User: The target is a Tsi6 domain-containing protein from Gammaproteobacteria: MNLLNTNIAQAQSLVDALLQENPDFPLWRSIKNQLDFIESDFEVSGSFKKKSDLEMVKRIILGVQSIREVEPGNPELSDLLCEIDYQYKKLYGLVK

The starting design is a 63-residue minibinder: MKLKSRVLELFWVALDYHVEEVYPSEGLSEIVEQIKEAIKASETAQEFREKYPELFDELMELL

Modelled complex:
């Protein structure tokens, strides 16, 4: 399992716990949906299972949400979300 | 820190592609340019937020 898939699995675990505590909080649901979307691109090995449209990749805002609302109370999740967003966009040539 | 510098790049990408995809209003081009200049003037996302809190808030509302 590559680093991106490992980070996604860790972030999913943390978000699932947050959703259990606060199921109606829209931020956790939004983050969960984005992680599910990103995860759907990849095999367990880390190879692409499918490639998403660039327009959908551009709509991932996990790094923005991390800084806006996640970091103060959830620094581990915040770091994971920033890394996931960056790594995902790098695979699609949108950063660096 | 390194992660925060990568966060500014994520802000830039989100803003740039959001404007391409969602707008059309000419009024947005001025605020977008101000935000882009503020991002370029900052080394970290925290510095951007501290130095330009109103532009940070505008960016968060656009996204």
């Amino acid at each position: 399992m590559n680093l991106l898939n490992t980070n996604i699995a860790q972030a999913q675990s943390l978000v699932d716990a947050l959703l259990q505590e606060n199921p109606d909080f829209p931020l956790w649901r939004s983050i969960k949906n984005q992680l599910d979307f990103i995860e759907s691109d990849f095999e367990v090995s880390g190879s692409f299972k499918k490639k998403s449209d660039l327009e959908m990749v551009k709509r991932i805002i996990l790094g923005v949400q991390s800084i806006r609302e996640v970091e103060p109370g959830n620094p581990e999740l915040s770091d994971l979300l920033c890394e996931i967003d960056y790594q995902y966009k790098k695979l699609y040539g949108l950063v660096k | 820190m390194k992660l925060k510098s990568r966060v500014l790049e994520l802000f830039w990408v989100a803003l740039d592609y959001h404007v391409e995809e969602v707008y059309p209003s000419e009024g947005l081009s001025e605020i977008v340019e101000q935000i882009k200049e503020a991002i370029k003037a900052s080394e970290t996302a925290q510095e951007f937020r501290e130095k330009y809190p109103e532009l940070f808030d505008e960016l968060m509302e656009l996204l």

Where do they meet?

Reply: The binder's first helix lies against target K58, V64, I67, C82, D85, Y86, K89 and the L94–K96 tail. Later binder segments meet target V64, I67 and R68. All structures and binding outcomes here are computed, not measured.

User: Binder R6 rests on target Y86, and binder F11 on target V64 and I67. Is R6S/F11K a help, a hindrance or neither?

Reply: A large predicted hindrance, with no reliable placement on the target. Putting lysine against hydrophobic side chains is probably costly, though either edit could be responsible.

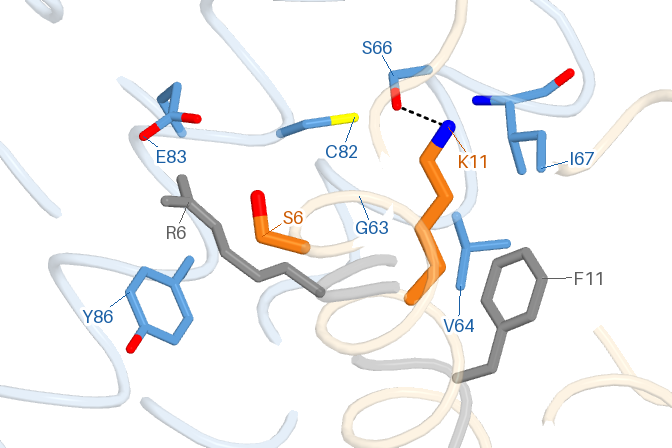
R6S/F11K near target V64, I67 and Y86, with old side chains gray, new ones orange and target residues blue. Throughout, dashed lines are the polar contacts of just the one model drawn; the text follows the consensus of the predictions, so the two can differ.

User: R6L/E9W changes R6 and binder E9, which touches target V95 and hydrogen-bonds to K96's backbone. Does it raise, lower or preserve binding?

Reply: It sharply lowers predicted binding, leaving the pose uncertain. Losing that hydrogen bond may matter, but neither edit is isolated.

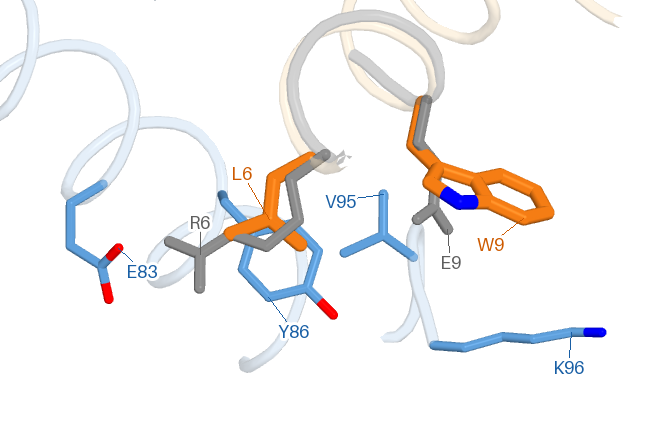
R6L/E9W beside target Y86, V95 and K96.

User: Binder R49 hydrogen-bonds to target I67's backbone. Does R49F bind more poorly, as my colleague thinks, or not?

Reply: Yes, predicted binding is weaker, and no dependable complex emerges. Phenylalanine's side chain cannot donate that bond, a plausible cause.

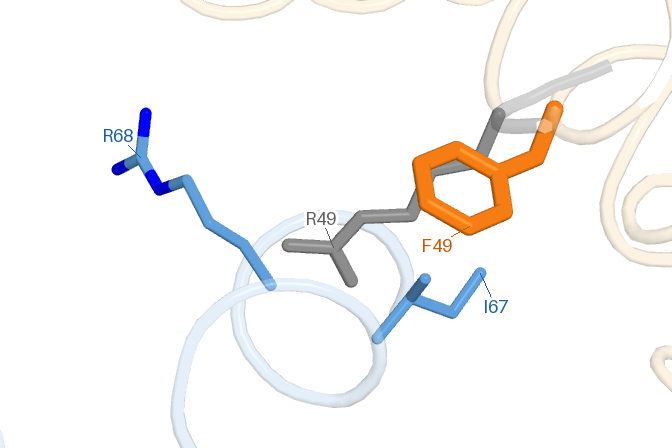
R49F beside target I67 and R68.

User: Binder Y17 lies against target K58. What is your verdict on Y17N?

Reply: A predicted help, so this becomes the current lead. N17 still touches target K58, and binder E9 now packs against target K96. A smaller polar residue may suit this charged edge.

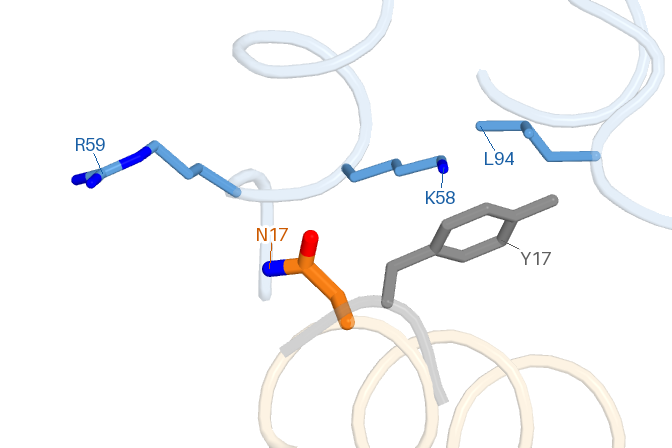
Y17N near target K58, R59 and L94.

User: Binder M60, in helix 4, touches target V64 and R68, with a backbone hydrogen bond to R68. Which way does M60E move binding?

Reply: Far down in the prediction, with no settled pose. A carboxylate probably fits poorly beside hydrophobic target V64, despite the nearby arginine.

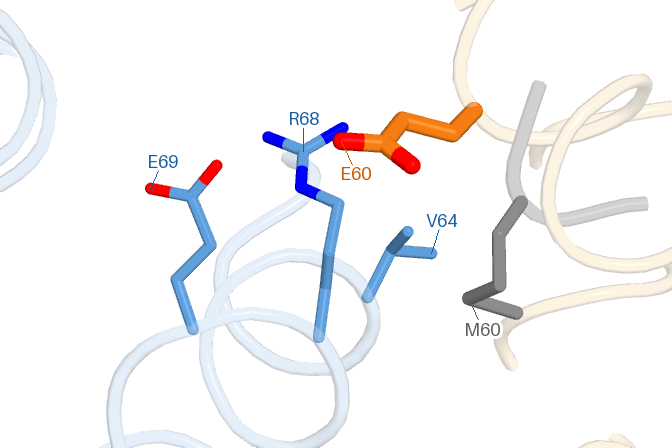
M60E near target V64, R68 and E69.

User: N17L/M60L replaces the residues touching target K58, V64 and R68. My colleague asks whether it trails, matches or beats the current lead.

Reply: It is predicted to trail badly and cannot be placed reliably. Lost polarity at 17 or branching at 60 could be responsible.

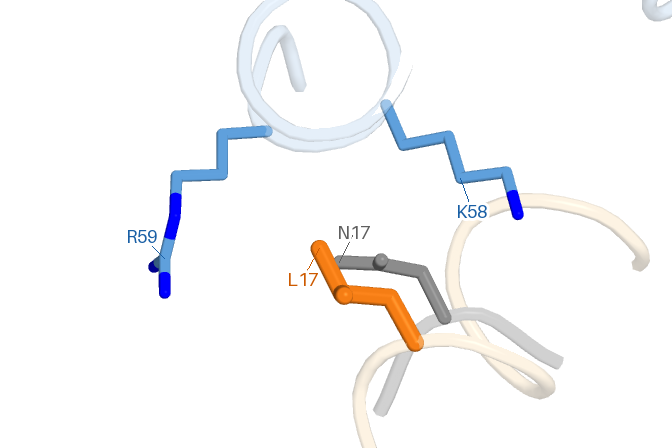
N17L beside target K58 and R59.

User: Does M60F, at the contact with target V64 and R68, help or hinder?

Reply: It hinders predicted binding. F60 keeps both interactions with target R68 but trades V64 for E69, while binder E9 stops packing against target K96. The rigid ring may fit less well than methionine.

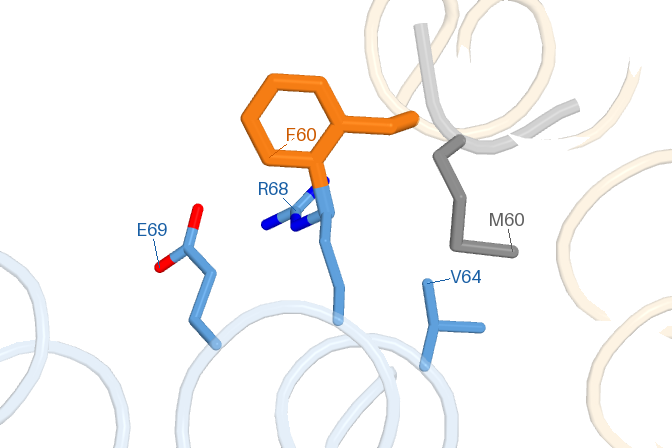
M60F near target V64, R68 and E69.

User: Binder F56, also in helix 4, sits on target I67. Does F56S raise, lower or preserve binding?

Reply: It greatly lowers computed binding. S56 makes no lasting contact, and binder M60 loses target V64. Binder R6 gains a salt bridge to target E83 and binder R49 packs against target I67, apparently too little to replace the hydrophobic cover.

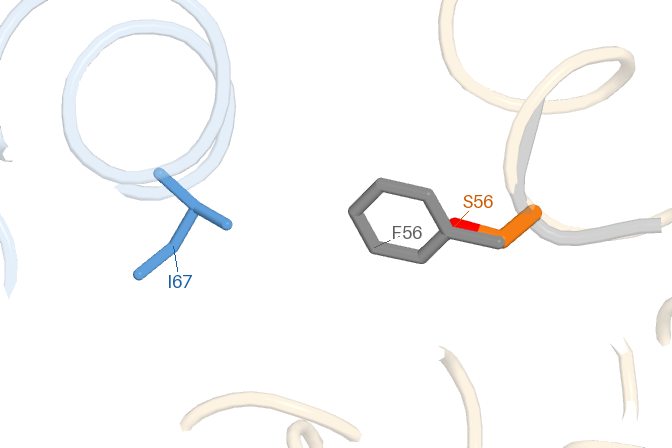
F56S beside target I67.

User: M60I alters the residue over target V64 and R68. Is it weaker, as my colleague supposes, or not?

Reply: Yes, much weaker in the prediction. I60 retains only packing against target R68, and binder E9 loses its packing against target K96. Isoleucine's shorter, branched shape probably limits its reach.

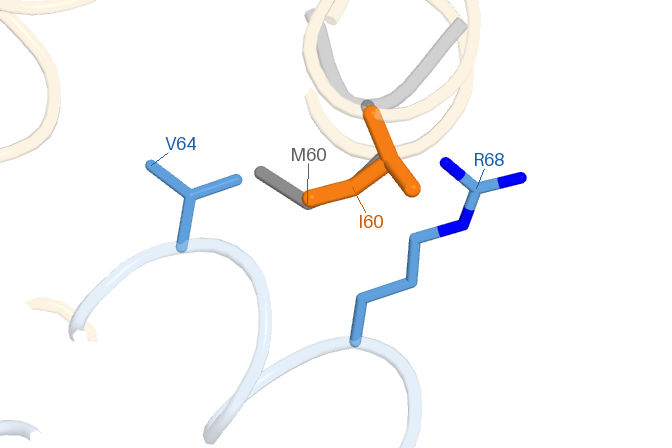
M60I beside target V64 and R68.

User: Binder A14, in helix 1, only grazes target V64. Your verdict on A14V?

Reply: A major predicted hindrance, with no trustworthy pose. There may be little room here, and valine also favors helices less than alanine does.

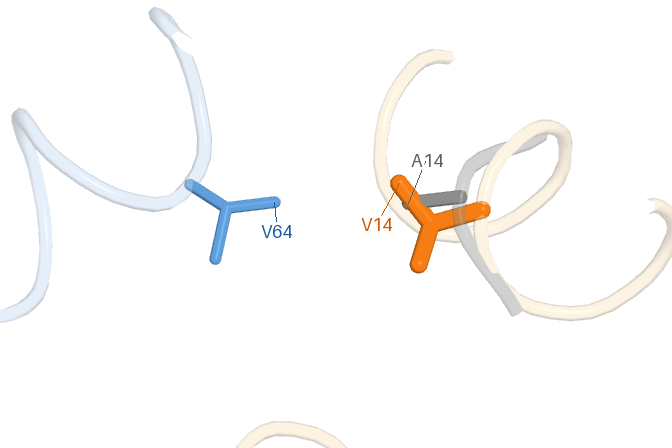
A14V beside target V64.

User: Binder L63, at the chain's end, leans on target V64. What does L63Q do to binding?

Reply: It lowers modelled binding steeply, leaving the arrangement unresolved. A polar amide is probably a poor partner for valine.

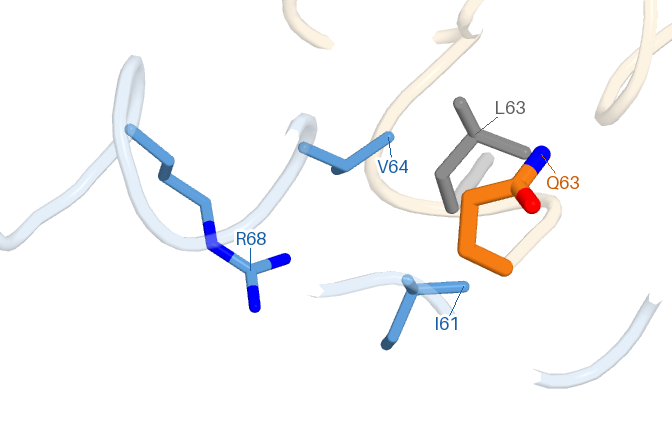
L63Q near target I61, V64 and R68.

User: Binder R6 touches target Y86, while binder A45, in helix 3, has no regular partner. Does R6K/A45H bind more poorly, as my colleague thinks, or not?

Reply: No, it is predicted to bind far more strongly and becomes the current lead, retaining Y17N. K6 keeps target Y86 and forms a salt bridge with E83, while H45 reaches target I67. Binder L10 gains target C82, though binder E9 stops packing against target K96. Either edit, or both, could explain the gain.

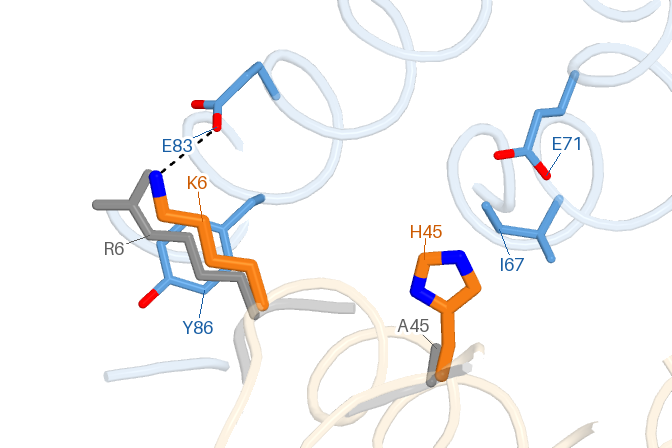
R6K/A45H near target I67, E71, E83 and Y86.

User: Binder M60 still covers target V64 and R68. In this design, is M60F a help, a hindrance or neither?

Reply: A predicted hindrance. F60 keeps those contacts and adds target I67, but binder F56 loses I67. The two rings may compete for space.

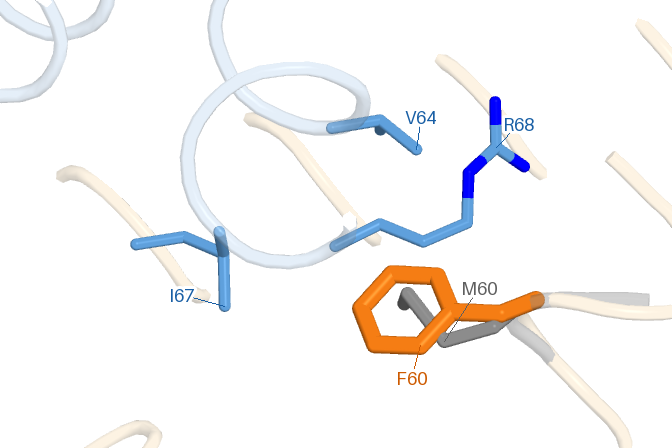
M60F near target V64, I67 and R68.

User: Binder V13, in helix 1, meets target K89. Does V13F raise, lower or preserve binding?

Reply: It lowers predicted binding. F13 adds target K58, L94 and V95, but binder E9 loses target V95 and K96, and binder E20 loses its salt bridge to target K58. The ring seems to displace its neighbors' interactions.

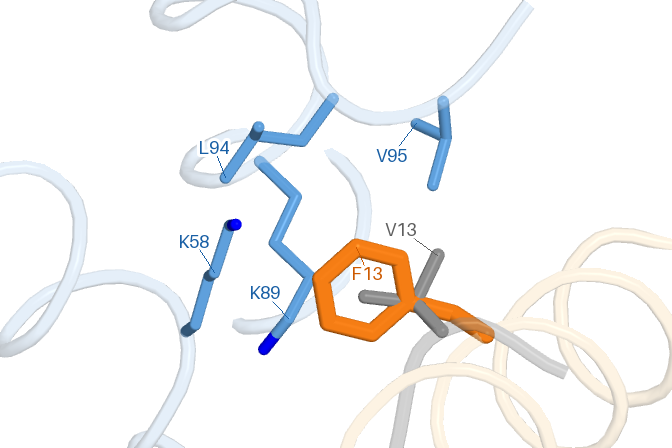
V13F among target K58, K89, L94 and V95.

User: L63D replaces the leucine on target V64. My colleague asks how it compares with the current lead.

Reply: Its expected binding is far weaker. D63 forms a salt bridge with target R68 but leaves V64, suggesting the hydrophobic contact is worth more.

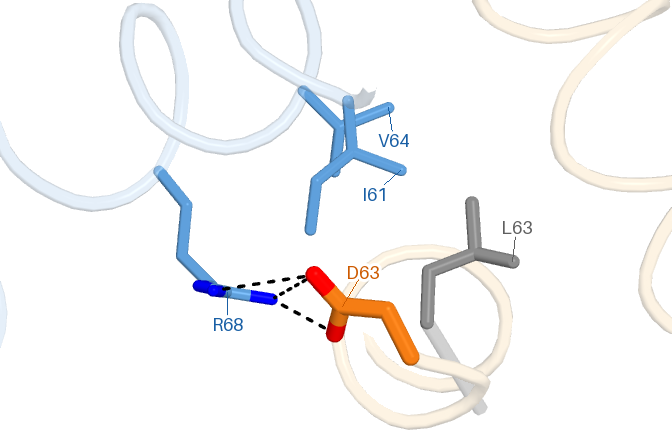
L63D near target I61, V64 and R68.

User: Binder H45 rests on target I67. Does H45F help or hinder?

Reply: It strongly hinders predicted binding. F45 still touches I67, and binder L63 gains a backbone hydrogen bond to target R68. However, binder V7, F56 and M60 lose target C82, I67 and V64, respectively, so the larger ring may shift the binder.

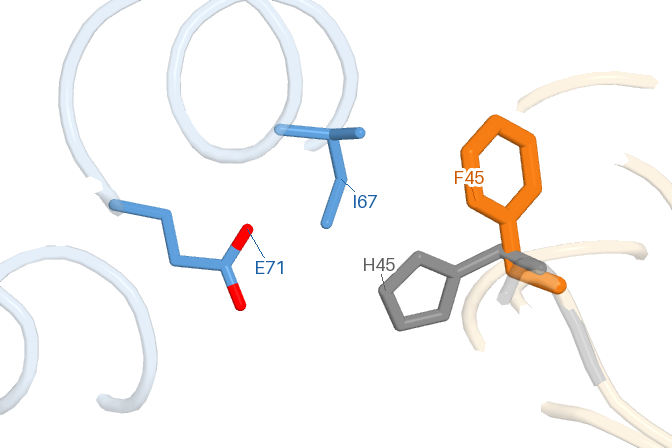
H45F beside target I67 and E71.

User: M60W puts tryptophan where methionine meets target V64 and R68. Does binding rise, fall or hold?

Reply: Computed binding falls a long way. W60 touches both residues but lacks the backbone hydrogen bond, perhaps because its bulk pushes the helix away.

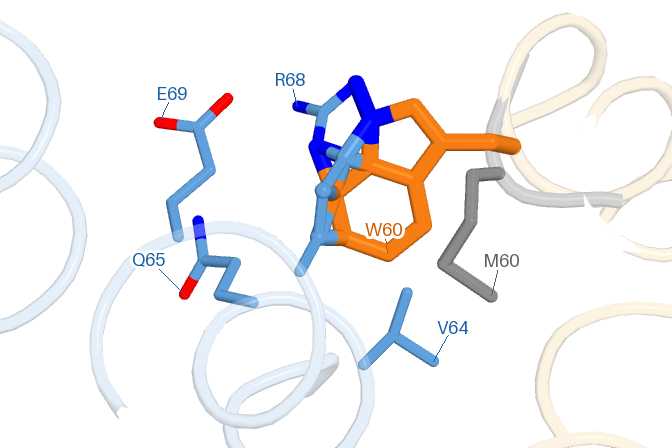
M60W near target V64, Q65, R68 and E69.

User: L63P changes the terminal contact with target V64. My colleague wonders whether it is weaker, comparable or stronger.

Reply: Much weaker, as modelled. P63 has no persistent target contact, and proline probably lacks leucine's reach.

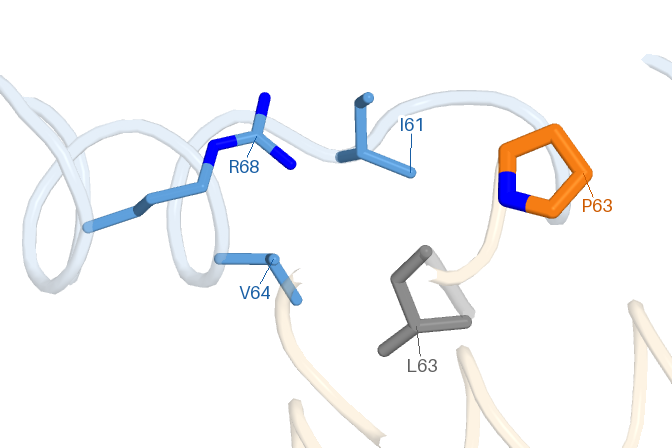
L63P near target I61, V64 and R68.

User: V13F/M60F changes the residues touching target K89, V64 and R68. What is your verdict?

Reply: A predicted hindrance. F13 touches target K58, K89 and L94, and F60 touches target V64, I67 and R68 without the backbone hydrogen bond. Binder E9 loses target V95 and K96, and binder N17 loses target K58. The added packing apparently fails to repay these losses.

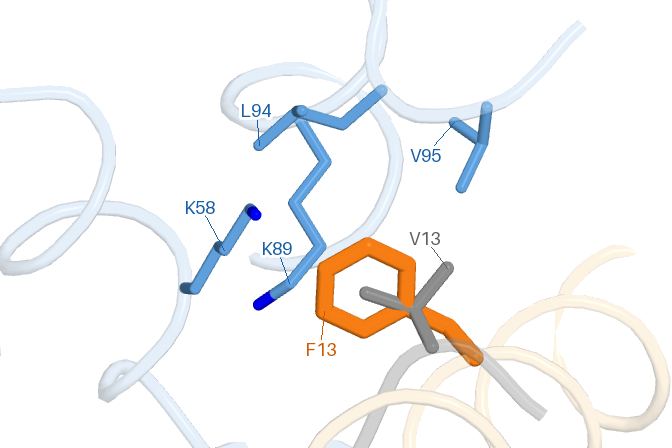
V13F among target K58, K89, L94 and V95.

User: Which design is best overall?

Reply: R6K/Y17N/A45H, with a confidently modelled interface and far better predicted binding than the start: MKLKSKVLELFWVALDNHVEEVYPSEGLSEIVEQIKEAIKASETHQEFREKYPELFDELMELL

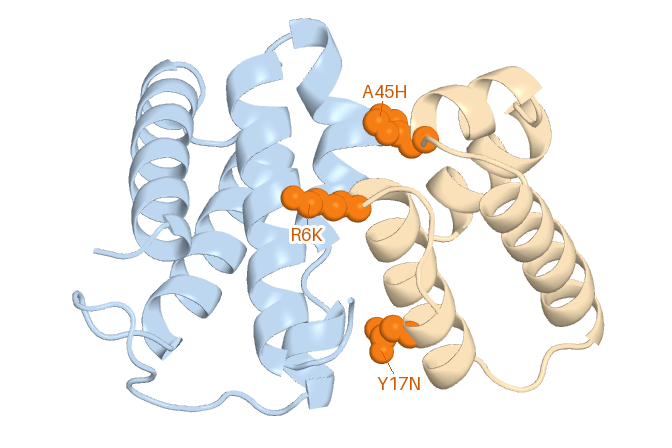
The final complex, with the target pale blue, the binder pale orange and the R6K, Y17N and A45H side chains as orange spheres.

User: What does this target want from a binder?

Reply: The predictions favor closely fitted, mostly hydrophobic cover over target V64 and I67, supplied by binder V7, F11, H45, F56, M60 and L63. Flexible methionine beats every replacement tried at 60, leucine does likewise at 63, and histidine beats phenylalanine at 45. Binder L10 extends the packing to target C82, D85 and Y86.

Around this core, they favor polar partners. Binder K6, E20 and E21 form salt bridges with target E83, K58 and R59, respectively, although K6's benefit is never separated from H45's. Binder E9 and R49 hydrogen-bond to the target backbone, and small, polar N17 sits against target K58.

They disfavor extra bulk at binder 13 and 14, rings or branching at 60, and polar or charged replacements at 56, 60 and 63. New contacts that displace existing ones often leave predicted binding weaker.